The site on this target, a resolvase/invertase-type recombinase catalytic domain-containing protein from Frankia, posed a problem of mixed chemistry. Leucines, isoleucines and alanines from its helices and an adjoining loop formed a nonpolar surface, bordered by an aspartate, a lysine and a histidine. A binder had to cover the hydrocarbon without leaving those polar groups short of partners.

Target sequence: MTTARSAAFGYIAVQHADEAEIEQFHDELMAYAKDHTLAIVEIYVDRRIIPGSLLRPGLDILISSLKEYDSARVLVPTADHLSPADSVRTAILAHLTALRAVVVVTA

Starting nanobody (VHH) sequence: EVQLVESGGGLVQAGGSLRLFCAASGFTFSDYAMAWLRQAPGKRREWVALILENGQGFYADSVKDRFTISRDNAKNTVSLQMNSLKPEDTAIYFCARGWLGPNGLWGQGTQVTVSS

Predicted starting complex, target first:
């Protein structure tokens, strides 16, 4: 069976709210999706994250959206966007995987 | 209205154990990951444990192997079993839903004090 486009979400998380940097990451995720025939549903952004903190309202919305899909891709610019802290990164990856999402690091 | 009510805190000697409870209401509990956070005097609020909808638990390095998070979807509760307690575990402990953590806190927290 051939699928013309697959659903994808983007996730950007930054410790400092540099809007030009966020726009660059956004454009990189959009370009990746175009090059790989992925349909971006939405790109969520969390600003001013603290390593080791659970506070990620953008991720929370992403997770709610993923529950409405059987499977989807989650595009992140680098693994640090999930978290620079290993224990939080592991928990985020486990949550996304439990929702049948495939995490793709685009950089 | 989403409500989270923490209980079970108290004074305990180092090396002891304590079990915290969080009663949830106002949402479909089984659909959400749940978390425990804590805040010690003069410190930022920090993550302690997270339990996914499927029951899989995750822990901060500082509490790994000493604390166990669990959930009872029939009773709409999440629990934190705390063993081998240390004075540095002294904090107000908060229950939270999902990744909305400290800024979305729905409970008042429960104080845990570990004396040496």
């Amino acid at each position: 069976m051939t699928t013309a486009r697959s659903a994808a979400f983007g996730y950007i998380a930054v410790q400092h709210a540099d809007e030009a940097e966020i726009e660059q990451f956004h454009d990189e995720l959009m370009a990746y999706a175009k090059d790989h025939t992925l349909a971006i549903v939405e790109i969520y952004v969390d600003r001013r994250i603290i390593p080791g903190s659970l506070l990620r309202p953008g991720l929370d919305i992403l997770i709610s959206s993923l529950k409405e899909y059987d499977s989807a891709r989650v595009l992140v610019p680098t693994a640090d966007h999930l978290s620079p802290a290993d224990s939080v990164r592991t928990a985020i990856l486990a949550h996304l995987t439990a929702l049948r999402a495939v995490v793709v690091v685009t950089a | 209205e989403v409500q989270l009510v923490e209980s079970g805190g108290g004074l305990v000697q180092a090396g002891g154990s304590l079990r915290l409870f969080c009663a949830a209401s106002g949402f479909t509990f089984s659909d959400y990951a749940m978390a425990w956070l804590r805040q010690a005097p003069g410190k930022r609020r920090e993550w302690v444990a997270l339990i996914l909808e499927n029951g899989q638990g995750f822990y901060a390095d500082s509490v790994k192997d000493r604390f166990t998070i669990s959930r009872d979807n029939a009773k709409n509760t999440v629990s934190l079993q705390m063993n081998s307690l240390k004075p540095e575990d002294t904090a107000i402990y908060f229950c939270a839903r999902g990744w909305l953590g400290p800024n979305g806190l729905w409970g008042q927290g429960t104080q845990v004090t570990v004396s040496s």

All structures were computed, and the changes in binding came from a structure prediction model's assessment of each variant's interface, not from measurement. Residues are numbered sequentially along each chain rather than by an antibody scheme, and mutations always refer to the binder.

In the starting model, binder Trp99 in CDR3 lay against target Leu54, Leu59, Asp60, Ile63, Ala91 and Ile92, and hydrogen-bonded with Arg56, Asp60 and His95. From CDR2, Leu52 and Phe58 covered the target helix running from Thr90 to His95, while Glu53 paired with target Lys67 and His95. Framework Trp47 and the backbone of CDR1 Asp31 added further contacts. Each round was built on the working design, the best obtained up to then.

In round 1, F58W/W99F sharply decreased the predicted affinity. The model could not place the variant reliably, so no new contacts could be read. Phenylalanine at 99 lacked the reach and ring NH of tryptophan, while tryptophan at 58 added bulk against the target helix; either could have been responsible.

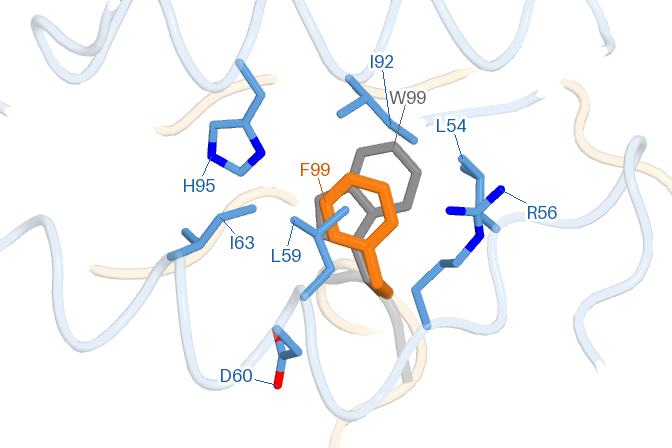
W99F near target Leu54, Asp60, Ile63 and His95, with the old side chain gray, the new one orange and target residues blue. In every panel, a dashed line is a polar contact in that particular model; the text goes by what most predictions agree on, which may be fewer bonds.

With A35Y/L50M/G98S in round 2, the working design remained the better predicted binder. Met50 in CDR2 settled against target Ala91, but Tyr35 in CDR1 and Ser98 in CDR3 only grazed the target. Binder Glu53 lost its salt bridge to Lys67, and Trp99 its backbone bond to Arg56, suggesting that the added bulk displaced existing contacts.

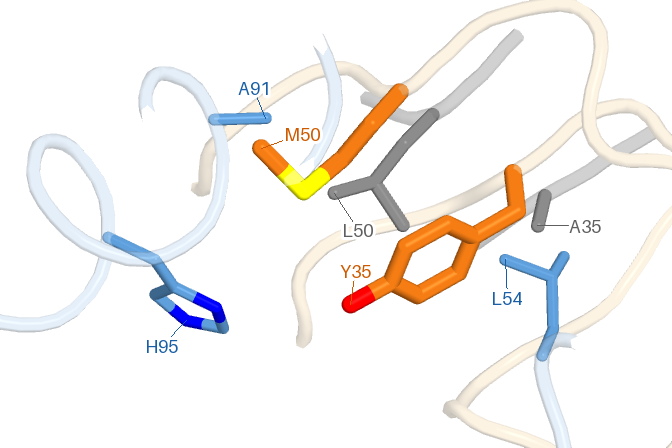
L50M and A35Y with target Leu54, Ala91 and His95.

Carrying N54F/W99L/L100F, the round 3 variant was probably a much weaker binder, and no dependable pose emerged. Binder Asn54 and Leu100 had been marginal to the interface. The likeliest cause was therefore leucine at 99, which could supply neither the broad face nor the side-chain hydrogen bond of tryptophan.

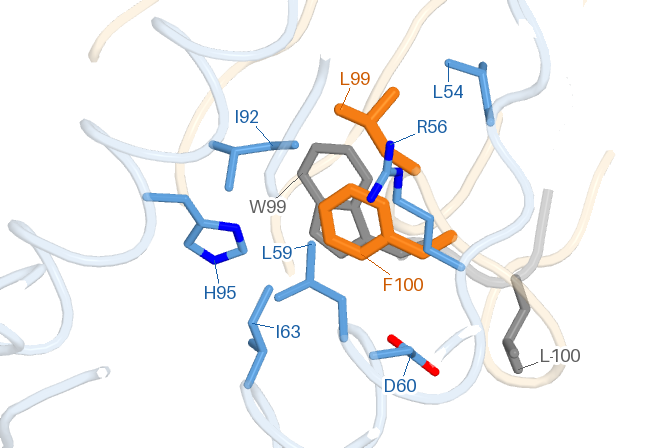
W99L and L100F with target Leu54, Arg56, Asp60 and His95.

Adding D31L/Y32R/L50D in round 4 was expected to make binding far weaker. The complex could not be modelled with confidence. In the earlier pose, Asp50 would have put a charge beside nonpolar target Leu54 and Ala91, and CDR1 Arg32 a like charge near target Lys67, both plausible penalties.

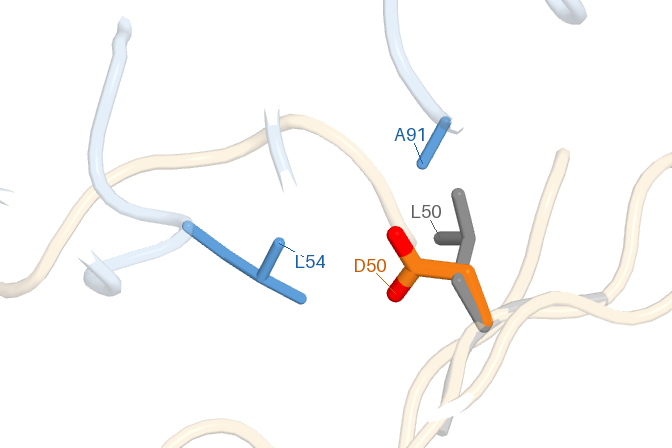
L50D laid onto the earlier design's pose, beside target Leu54 and Ala91.

Owing to E53D in round 5, the modelled complex weakened. Binder Glu53 had formed a salt bridge with target Lys67 and both hydrogen-bonded to and rested on His95, whereas Asp53 kept no persistent contact. The charge was unchanged, so this single mutation pointed to reach: aspartate was apparently one methylene too short.

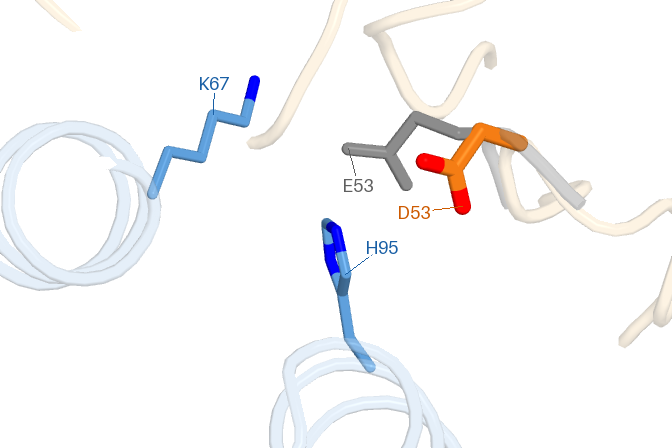
E53D with target Lys67 and His95.

In round 6, D31M/L50S/L52W lowered the predicted affinity. Met31 kept the backbone bond to target Lys67, Ser50 only brushed target Leu54, and Trp52 added Ala91 to the contacts leucine had made with Ala94 and His95. However, binder Glu53 no longer lay against His95, nor Phe58 against Thr90, so the larger ring may have gained surface at its neighbors' expense.

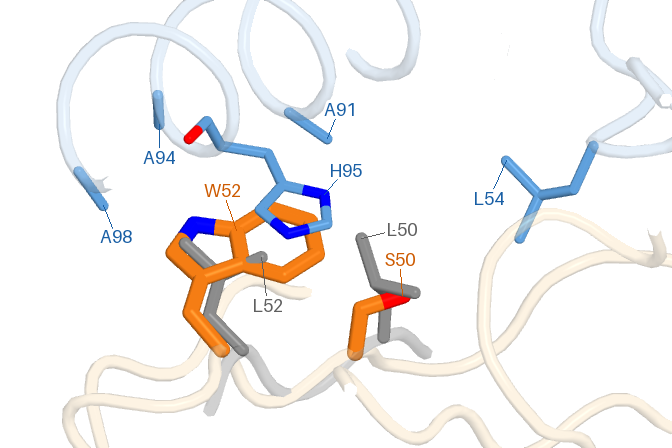
L52W and L50S with target Leu54, Ala91, Ala94 and His95.

With L100I/P102R in round 7, the working design was outperformed in the prediction. In CDR3, Arg102 lay against target Pro57, where proline had made no lasting contact, while Ile100 remained peripheral. Binder Trp47 also gained a hydrogen bond to the backbone of target Gly52. The two mutations could not be credited separately, and both were carried forward.

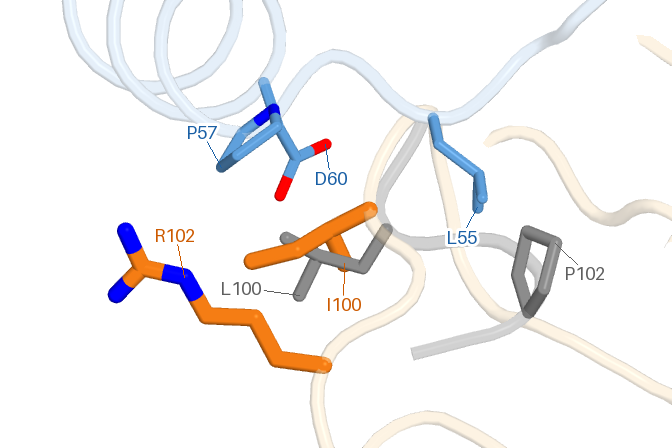
L100I and P102R with target Leu55, Pro57 and Asp60.

Bearing L50K/F58R, the round 8 variant was probably a far weaker binder and had no reliable pose. Binder Leu50 had rested on target Leu54, and Phe58 on Thr90, Ala91 and Ala94. These surfaces offered no opposite charge, so burying lysine and arginine there would presumably have cost hydration for little return.

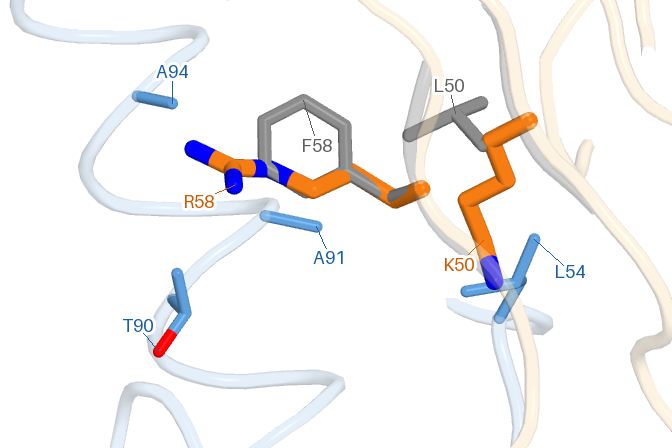
F58R and L50K laid onto the earlier design's pose, with target Leu54, Thr90, Ala91 and Ala94.

Adding Y59D/I100L/R102K in round 9 was expected to leave binding about the same, and the working design was retained. CDR2 Asp59 skimmed target Ser87 as tyrosine had, and Leu100 stayed at the edge of the interface. Lys102 lost the contact with target Pro57, which suggested that this contact alone did not explain the gain in round 7.

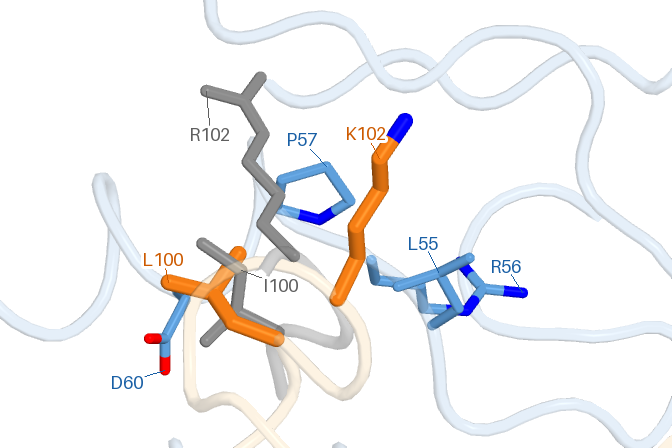
I100L and R102K with target Leu55, Arg56, Pro57 and Asp60.

With A33Q/F58M/G98H in round 10, the modelled complex weakened greatly, and the binder's position became uncertain. Methionine removed the flat ring that had covered target Thr90, Ala91 and Ala94. Glutamine and histidine replaced very small residues near target His95 and Asp60, so crowding was an equally plausible cause.

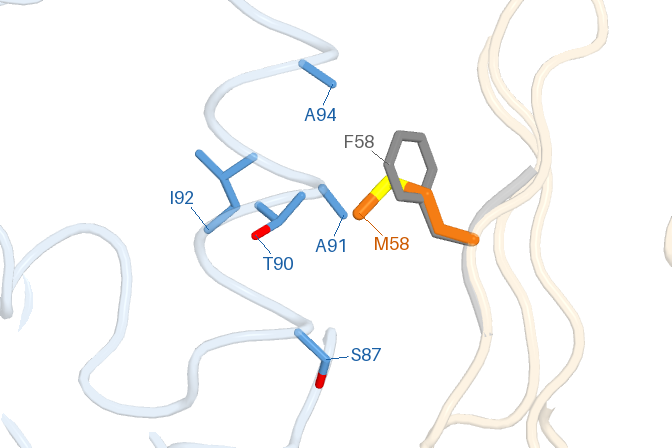
F58M laid onto the earlier design's pose, with target Thr90, Ala91 and Ala94.

In round 11, G98E reduced the predicted affinity. Glu98 formed a salt bridge with target Lys67 but also brought its negative charge close to Asp60, which glycine had merely grazed. Binder Trp99 lost its backbone bond to Asp60, and Trp47 its bond to target Gly52. Repulsion and these losses apparently outweighed the ion pair and some new packing by binder Ala33 and Trp47.

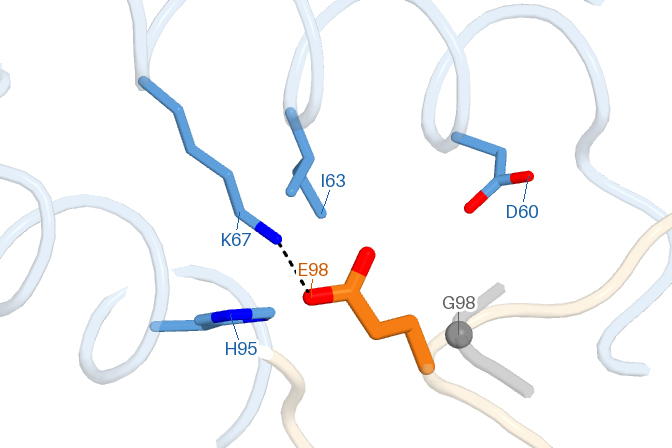
G98E with target Asp60, Ile63, Lys67 and His95.

Against F58Y/R102M in round 12, the working design was still the better predicted binder. Tyr58 kept target Ala91 and Ala94 but lost Thr90, and Met102 did not hold Pro57. The bond from binder Trp47 to target Gly52 also disappeared, and added packing by binder Leu37, Trp47 and Trp99 seemingly did not compensate.

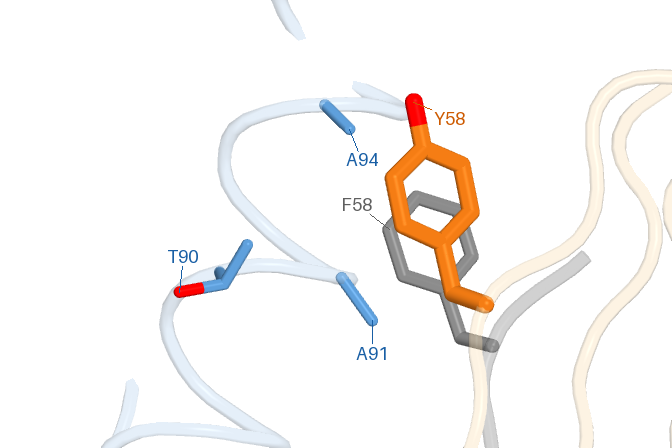
F58Y with target Thr90, Ala91 and Ala94.

Carrying W99M/R102I, the round 13 variant was predicted to bind much more weakly. Met99 still reached target Leu54, Leu59 and Ile63, but gave up Ala91, Ile92 and the hydrogen bond to His95. Ile102 moved to target Ile61, and binder Trp47 again lost its hydrogen bond. A flexible nonpolar chain thus appeared to do only part of the indole's work.

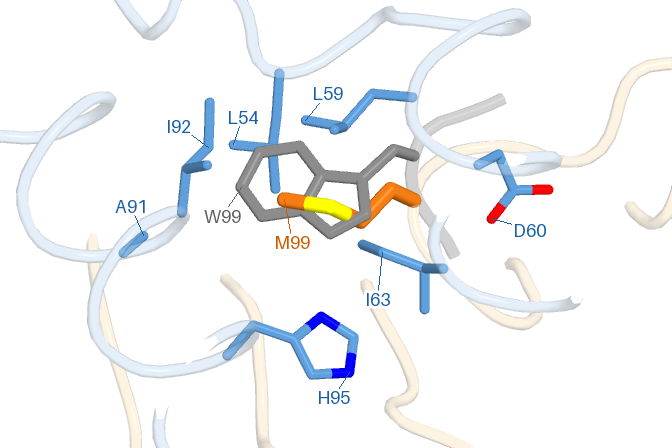
W99M with target Leu54, Leu59, Ile63, Ala91, Ile92 and His95.

Adding Y32W/E53L in round 14 was expected to weaken binding greatly. Trp32 made only glancing contact with target Asp60 and Ser64. Leu53 could form neither the salt bridge to target Lys67 nor the hydrogen bond to His95, consistent with the need for a long acidic side chain inferred in round 5.

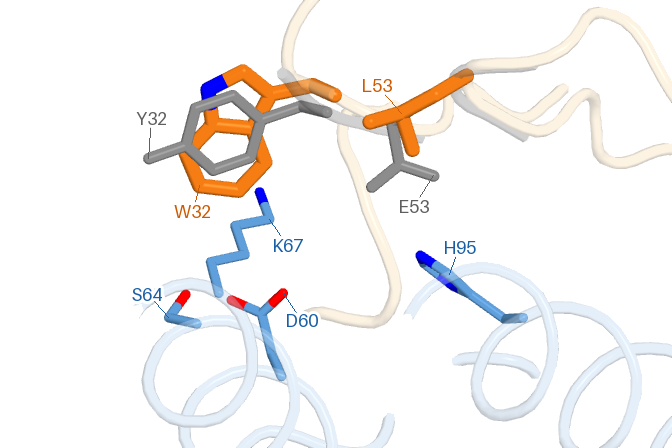
E53L and Y32W with target Asp60, Ser64, Lys67 and His95.

Owing to G98T/R102H in round 15, the modelled complex became far weaker. Thr98 made only faint contacts, and His102 did not stay on target Pro57. Binder Trp47 and Trp99 lost their bonds to target Gly52 and Asp60, respectively. All four replacements of Gly98 had now appeared in poorer variants, suggesting that the loop needed glycine's small size or flexibility, although only G98E was tested alone.

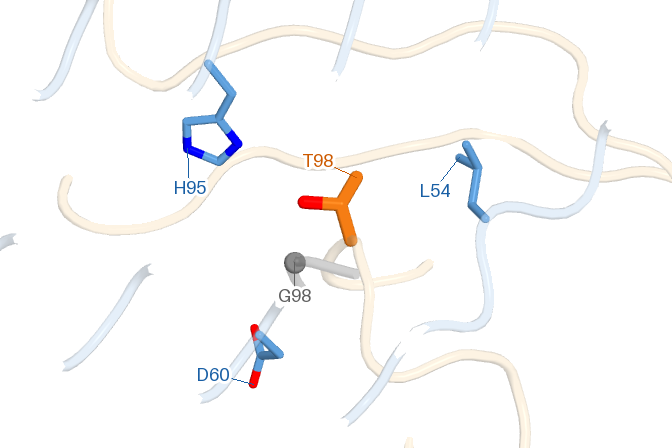
G98T with target Leu54, Asp60 and His95.

In round 16, Y32R/L52K/Y59T sharply decreased the predicted affinity and left no trustworthy pose. Lys52 replaced a leucine that had covered target Ala94 and His95, and Arg32 would again have been close to target Lys67. Positive charge probably suited neither place, while binder Tyr59 had had little contact to lose.

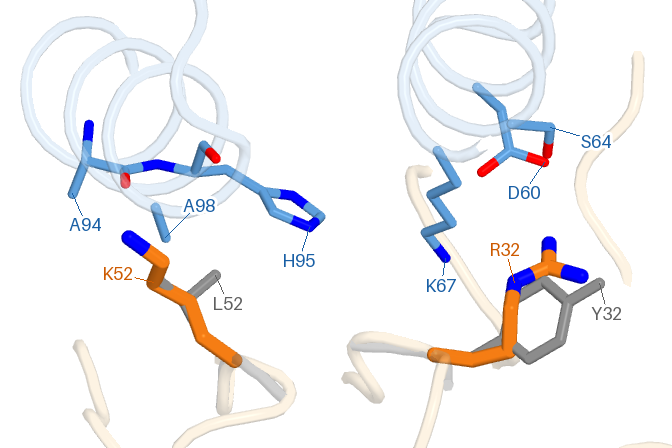
L52K and Y32R laid onto the earlier design's pose, with target Lys67, Ala94 and His95.

With G101R in round 17, the working design was surpassed as a predicted binder. Glycine at this CDR3 position had only brushed target Leu55, whereas Arg101 lay along Pro57 and Asp60 and formed a salt bridge with the latter. This positive charge had an acidic partner, which probably contributed to the gain. The mutation was carried forward.

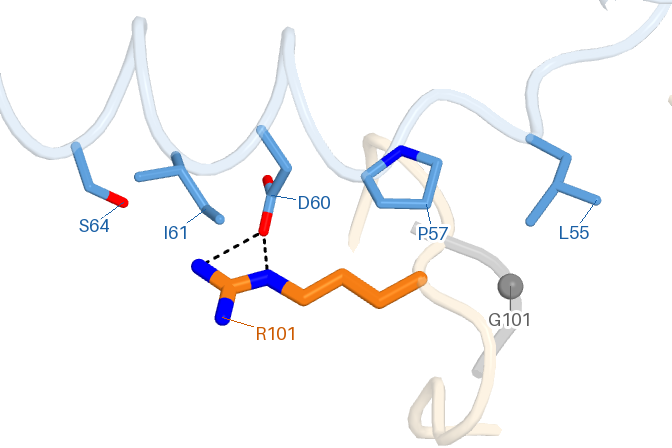
G101R with target Leu55, Pro57, Asp60 and Ser64.

Carrying D31I/I100L, the round 18 variant was predicted to bind much like the working design, which was kept. Ile31 preserved the backbone bond to target Lys67. Since round 17, binder Ile100 had rested on target Leu54 and Leu55 and made backbone bonds with Leu54 and Arg56, and leucine did the same. Reliance on main-chain atoms probably explained the tolerance.

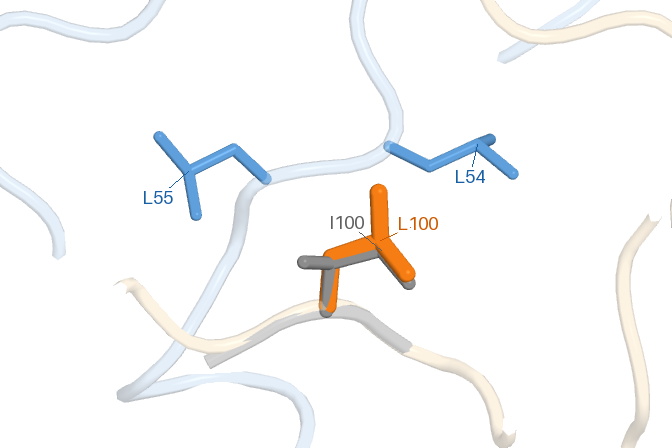
I100L with target Leu54 and Leu55.

Adding D31S/I100N/R101H in round 19 was expected to make binding tighter, and the variant became the working design. Ser31 kept the bond to target Lys67, while the CDR3 residues traded places: Asn100 lay against target Pro57 and Asp60, and His101 against Leu54. Binder Trp99 regained its backbone bond with Arg56 but left Val88. Both the Asp60 salt bridge and the backbone bonds of residue 100 were lost, so the contacts did not fully explain the improvement, and no single mutation could be credited.

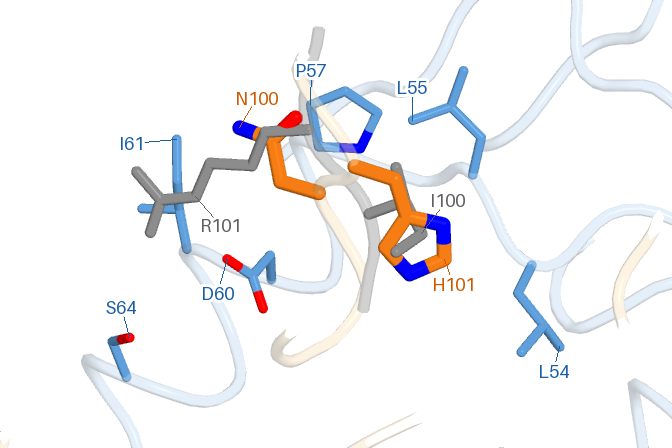
I100N and R101H with target Leu54, Leu55, Pro57 and Asp60.

This variant, D31S/L100N/G101H/P102R relative to the start, was the best overall. It was predicted to bind far better than the starting nanobody, with a confidently modelled interface.

Final sequence: EVQLVESGGGLVQAGGSLRLFCAASGFTFSSYAMAWLRQAPGKRREWVALILENGQGFYADSVKDRFTISRDNAKNTVSLQMNSLKPEDTAIYFCARGWNHRNGLWGQGTQVTVSS

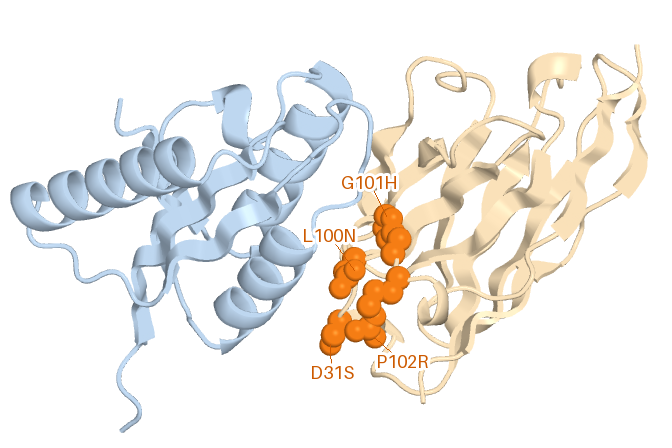
The final complex, with the target pale blue, the binder pale orange and side chains that differ from the start as orange spheres.

For this target, the predictions favored tryptophan at binder position 99, spanning the nonpolar surface from target Leu54 to Ile92 and hydrogen-bonding to His95, and glutamate at 53, long enough to reach Lys67 and His95. They favored retaining Phe58 and Leu52 over the target's Thr90–His95 helix, Leu50 and Trp47 against target Leu54, and glycine at 98, although most of these positions were changed only in combination. Position 31 bound through its backbone and accepted varied side chains.

The predicted gains all involved binder positions 100–102, facing target Leu54, Pro57 and Asp60, where either Ile100 with Arg101 or, better, Asn100 with His101 served alongside Arg102. The predictions disfavored variants with charges over the nonpolar surface, an acid beside target Asp60, a smaller residue at 99, or extra bulk that gained contacts while disturbing those of Glu53 and Trp99.